Design review of a nanobody against ribulokinase

The surface covered by this nanobody lay across neighbouring helices of a ribulokinase from Alphaproteobacteria and extended onto the loops around them. It mixed aspartates and arginines with exposed nonpolar residues, among them alanine, leucine and proline. All structures and binding outcomes described here were computed, and none was measured.

Target sequence: MALIAGTSTCVMALSDGPRPVPGVWGPYLGAVLPGLWLAEAGQSATGALLDHIIAWHGAGGVPEADMHRRICTRIDELRAVEGPHLAGRLHVLPDFHGNRSPLADPRAVGVVSGLTLDASFDSLCRLYFRTCVGIALGIRHIVDALDAGGFRIDTLHVAGGHLKNPLLMELYADAAGCTVVASAAEDAVLLGSAMVAATAAGLHPDLGAAATAMDQGGDTRAPDPAAAQRFDVDYGIFLAMHAQRREIDAMSD

Starting nanobody: EVQLVESGGGVVQPGGSLRLSCAASGFTFIIYVMSWVRQAPGKGPEWVSSISELGDITLYADSVKGRFTISRDNSKNTLYLQMNSLRPEDTALYYCAKEARPARPGSDYSSQGTLVTVSS

Residues were numbered sequentially along each chain, without an antibody numbering scheme. A script chose the substitutions, all in the binder, and made each variant from the best design so far, called the parent.

1. E53→T + I57→F. Binder E53 had rested against target D144, Y235 and L239 and hydrogen-bonded to the tyrosine, while I57 had touched target P22 and P102. The modelled interaction got stronger, and this variant became the parent. T53 still met target D144 and L239, and F57 reached target V21 and A145 as well as both prolines. Binder I30 also gained contact with target L239. Removing a carboxylate from beside D144 probably relieved repulsion, and the aromatic ring probably covered the nonpolar patch more fully, but the two effects were not separated.

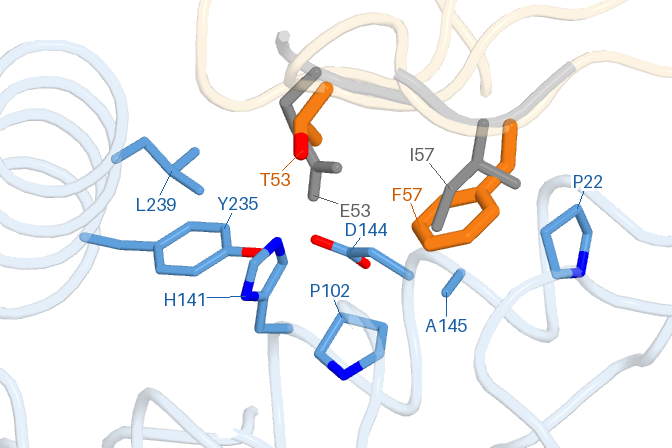
E53→T + I57→F, with old side chains in gray, new ones in orange and target residues, including P22, P102, D144 and Y235, in blue. Each close-up shows one of several predicted models, with close polar atoms joined by dashes; the text follows the consensus of the predictions, so the two can differ.

2. V33→I. Binder V33 had sat against target D144 and A148. The strength of the modelled interaction was essentially unchanged, so the parent was kept. I33 retained both contacts and added target D147. There appeared to be room for another methyl group, but little to gain from placing it against a charged side chain.

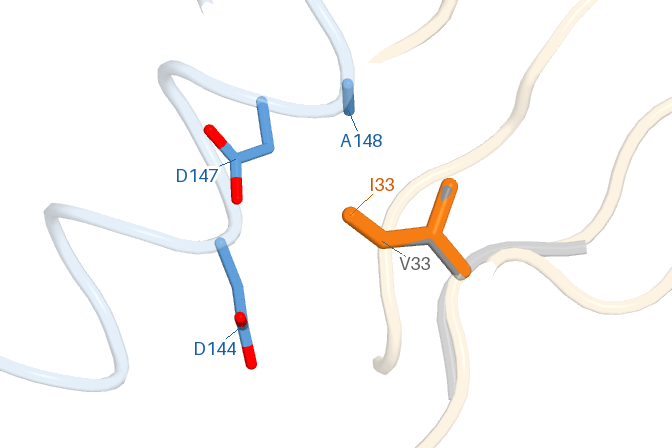
V33→I beside target D144, D147 and A148.

3. I31→W. In the parent, I31 had lain against target D232 and Y235, about a helical turn apart. The modelled interaction became much weaker, and the substitution was dropped. The variant could not be placed reliably on the target, so its contacts were unknown. The indole may have been too bulky for a site so close to the helix.

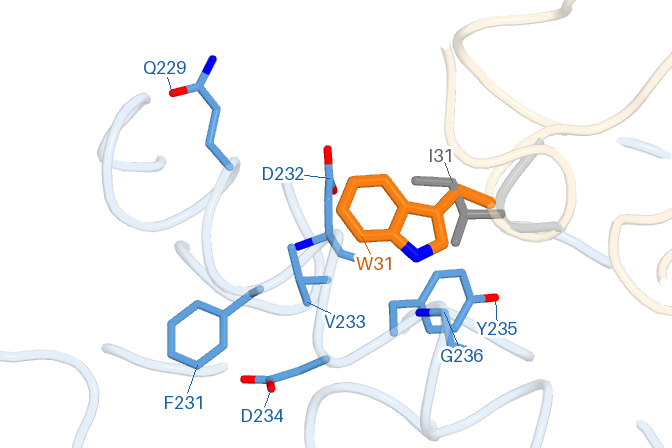
I31→W laid onto the parent's pose, near target D232, Y235 and G236.

4. I31→V. This substitution removed one carbon from the binder side chain that had touched target D232 and Y235. The result was a weaker modelled interaction, and I31 stayed. No dependable binding geometry emerged. Valine kept the branching and nonpolar character of isoleucine, so the loss suggested that the extra reach mattered.

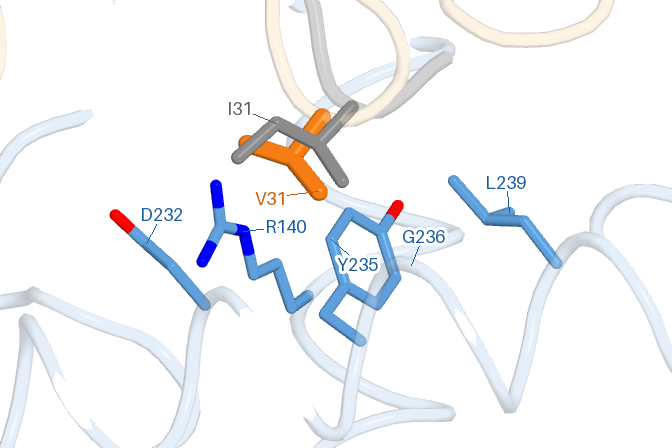
I31→V with target R140, D232, Y235, G236 and L239.

5. I30→F + T53→S. Binder I30 and T53 had both touched target L239, and T53 had also met target D144. The pair weakened the modelled interaction and was not carried forward. The binder's position was too uncertain to assign new contacts. A larger ring at position 30 or a missing methyl at position 53 could each have disturbed the fit around that leucine.

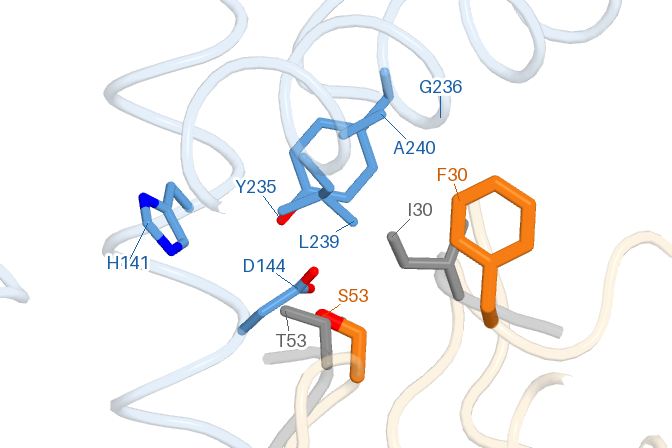
I30→F + T53→S near target D144, Y235 and L239.

6. I30→D + I31→T. These adjacent binder isoleucines had covered one target helix, I30 at L239 and I31 at D232 and Y235. The modelled interaction was much weaker, and the parent remained. There was no trustworthy pose to inspect. Both replacements were more polar, which probably cost hydrophobic contact, although neither was tested alone.

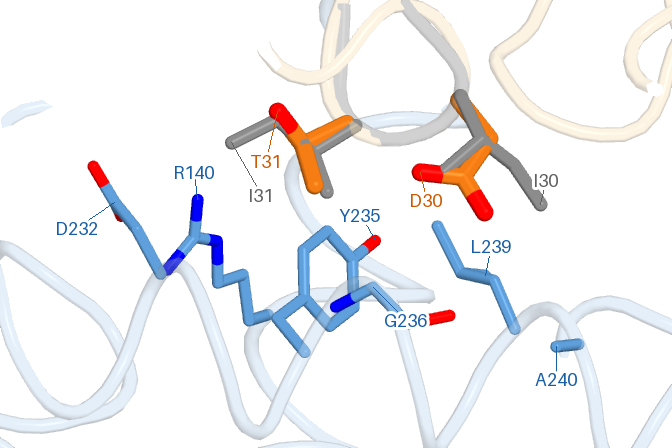
I30→D + I31→T laid onto the parent's pose, beside target D232, Y235 and L239.

7. R104→L. Binder R104 had formed a salt bridge with target D232 while lying near the positive charge of target R140. With leucine, the modelled interaction grew stronger, and the substitution was carried forward. L104 settled against target P223 and A228. In the same binder loop, A103 exchanged target G177 for D154 and C178, P105 reached target P225, and R101 lost its salt bridge to target D144. Less repulsion and better nonpolar packing along the loop apparently outweighed the lost charge pairs.

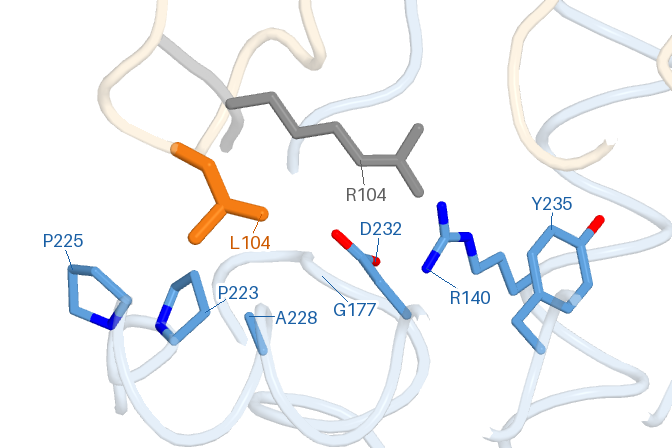
R104→L among target R140, P223, P225, A228 and D232.

8. I31→L. Binder I31, still against target D232 and Y235, was exchanged for its isomer. The modelled interaction weakened sharply, and isoleucine was retained. The prediction did not settle on a reliable placement. Leucine had the same size but branched one carbon farther from the backbone, which suggested that this site depended on shape as well as hydrophobicity.

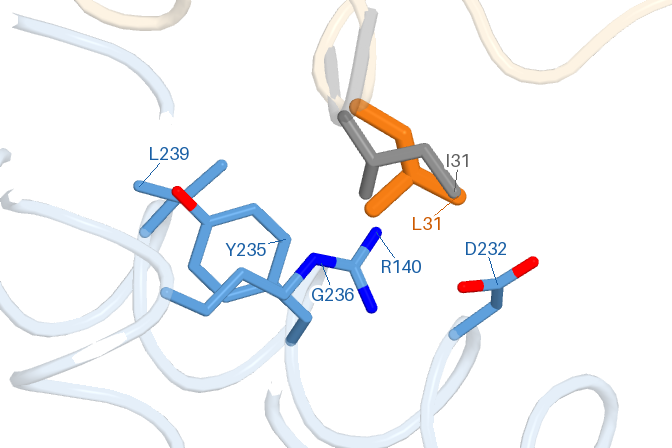
I31→L beside target R140, D232, Y235 and L239.

9. S52→D. Binder S52 had only grazed target A148. A stronger modelled interaction followed, making this variant the parent. D52 made only marginal contact with target D144, A145 and A148. These contacts did not explain the gain, particularly as the new carboxylate lay near an acidic target residue.

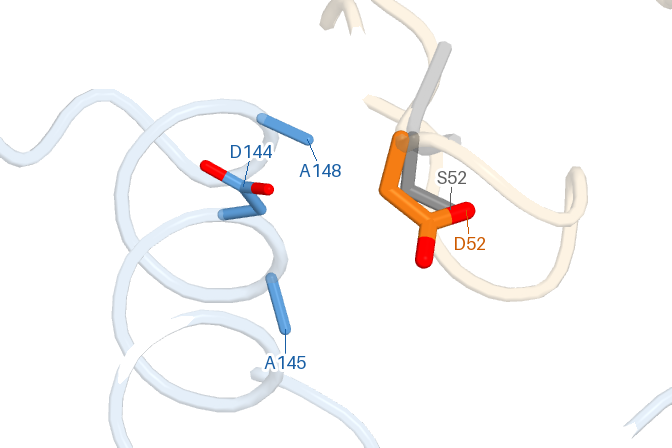
S52→D near target D144, A145 and A148.

10. T53→K. The parent's threonine had been in contact with target D144 and L239. Lysine made the modelled interaction much weaker, so T53 was kept. No reliable pose was available to show whether the lysine paired with the aspartate. Its length may have been hard to accommodate, and nearby target R140 may have opposed its charge.

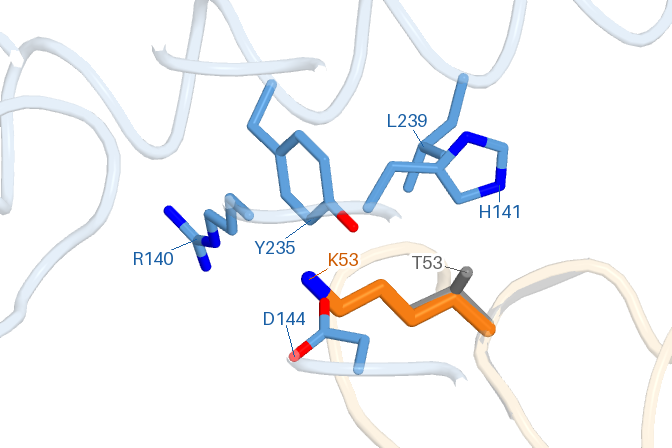
T53→K laid onto the parent's pose, with target R140, D144, Y235 and L239.

11. T53→E + F57→I. Binder T53 had touched target D144 and L239, and F57 had covered target V21, P22, P102 and A145. The modelled interaction got much weaker, and this return to the starting residues was discarded. E53 recovered its hydrogen bond to target Y235 but again put a negative charge beside D144. I57 reached only target P22 and A145, while binder I30 and L54 lost contact with target L239 and H242, respectively. Contacts gained elsewhere, including a backbone hydrogen bond from I31 to target R140, apparently did not offset the repulsion and reduced packing. This agreed with the first variant, again without separating the two positions.

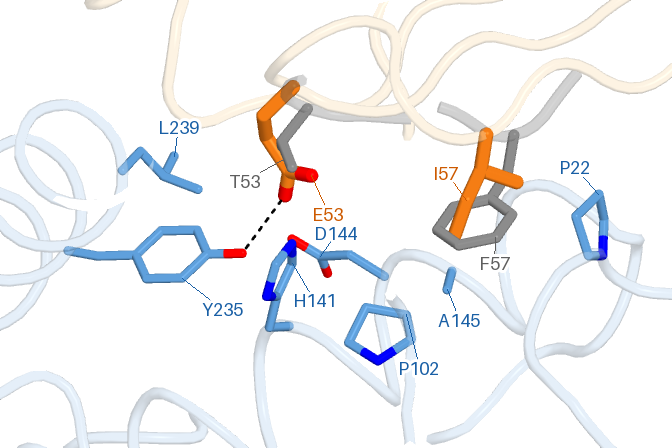
T53→E + F57→I with target P22, P102, D144, A145 and Y235.

12. L54→E + R101→S. Binder L54 had leaned on target L239 and H242. R101 had lain against target R140, despite their like charges, and formed a salt bridge with target D232. Together the substitutions gave a much weaker modelled interaction, and neither was kept. New contacts could not be assigned with confidence. Placing a charge against leucine and removing the arginine's salt bridge were both plausible costs.

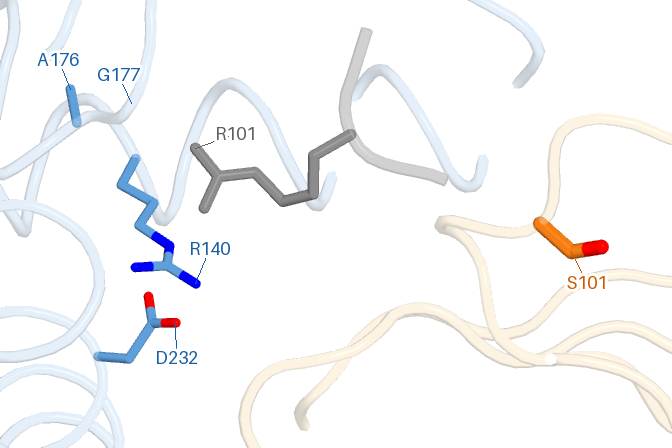
R101→S laid onto the parent's pose, near target R140, A176, G177 and D232.

13. I31→V + D56→W. Binder I31 had contacted target D232 and Y235, and D56 had made a salt bridge with target R246. The modelled interaction came out much weaker, leaving the parent in place. V31 kept both neighbours and made a backbone hydrogen bond to target R140. W56 spread over target L103, H242, A243 and R246, but the salt bridge was gone, and binder L54 and F57 lost target H242 and V21, respectively. Valine alone had caused a smaller loss in an earlier parent, so the tryptophan probably added to the damage despite its broad contact.

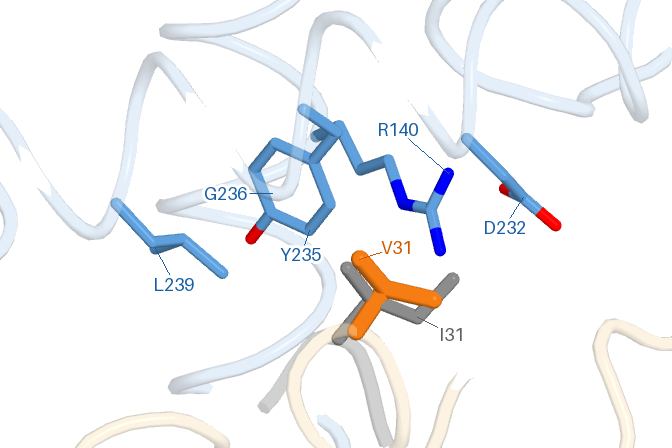
I31→V beside target R140, D232 and Y235.

14. S50→K + A103→G. Binder S50 had made only glancing contact with target A148, while A103 had rested on target D154 and C178. The modelled interaction strengthened, and both substitutions were kept. K50 lay along target A148, formed a salt bridge with target D147 and hydrogen-bonded to that residue's backbone. G103 only brushed target P223, and binder R101 moved its salt bridge from target D232 back to D144. The lysine's charge pair was a likely contributor, even with binder E99 now close to the same aspartate, but glycine may also have helped the loop adjust.

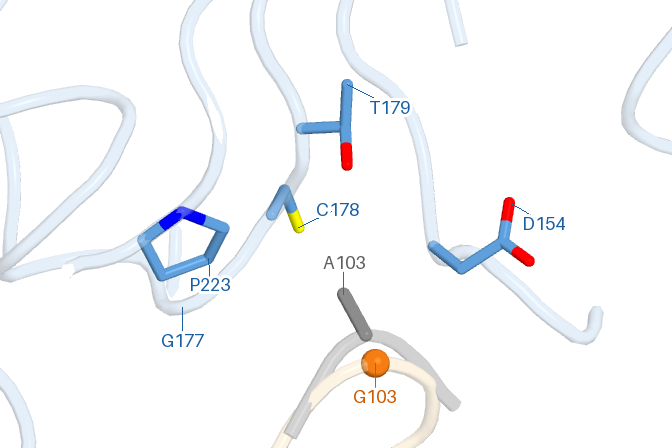
A103→G near target D154, G177, C178 and P223.

15. L54→W + P102→W. Binder L54 had met target L239 and H242, and binder P102 had sat against target I153 and D154. The modelled interaction was far weaker, and the parent was retained. The variant had no dependable placement. Either indole could have crowded its site, and losing proline could also have changed the shape of the loop.

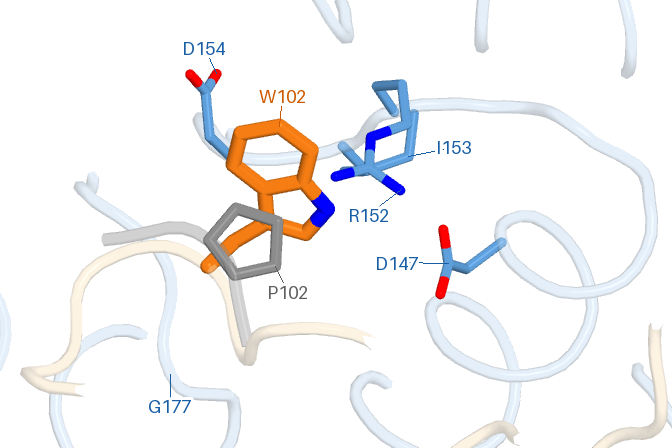
Binder P102→W beside target D147, R152, I153 and D154.

The best design was variant 14, which carried S50→K + S52→D + E53→T + I57→F + A103→G + R104→L. Its modelled interaction was much stronger than that of the starting nanobody, and its interface was predicted with confidence.

Final nanobody: EVQLVESGGGVVQPGGSLRLSCAASGFTFIIYVMSWVRQAPGKGPEWVSKIDTLGDFTLYADSVKGRFTISRDNSKNTLYLQMNSLRPEDTALYYCAKEARPGLPGSDYSSQGTLVTVSS

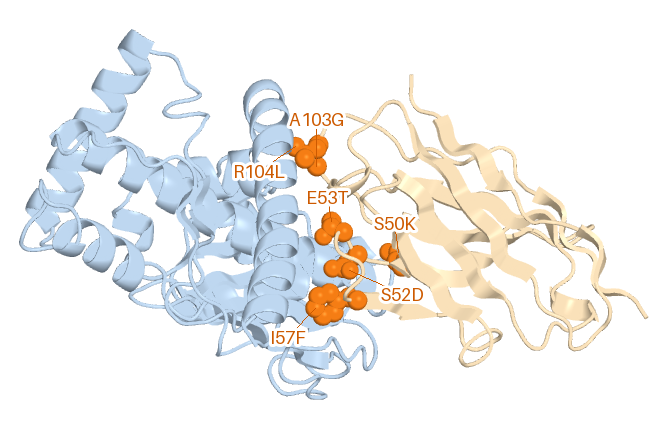
The final complex, with the target in pale blue, the binder in pale orange and side chains that differ from the start as orange spheres.

Overall, the predictions favored closely fitted nonpolar side chains on the target's exposed patches. The clearest preference was isoleucine at binder position 31, against target D232 and Y235, where smaller, larger and differently branched residues all weakened the modelled interaction. Leucine was preferred to arginine at position 104, near target P223. A small, neutral threonine at 53 beside target D144 was favored together with phenylalanine at 57 over target V21, P22 and P102. Binder I30 and L54 on target L239, and binder P102 on target I153 and D154, also appeared worth keeping, although each was changed only as part of a pair.

The favored design also paired charges, joining binder K50, D56 and R101 to target D147, R246 and D144, respectively. K50 was tested only together with G103, and the preference for aspartate at binder position 52 remained unexplained. The predictions argued against long charged residues at 53, polar replacements in the nonpolar contacts, and tryptophan in every variant that contained a new one.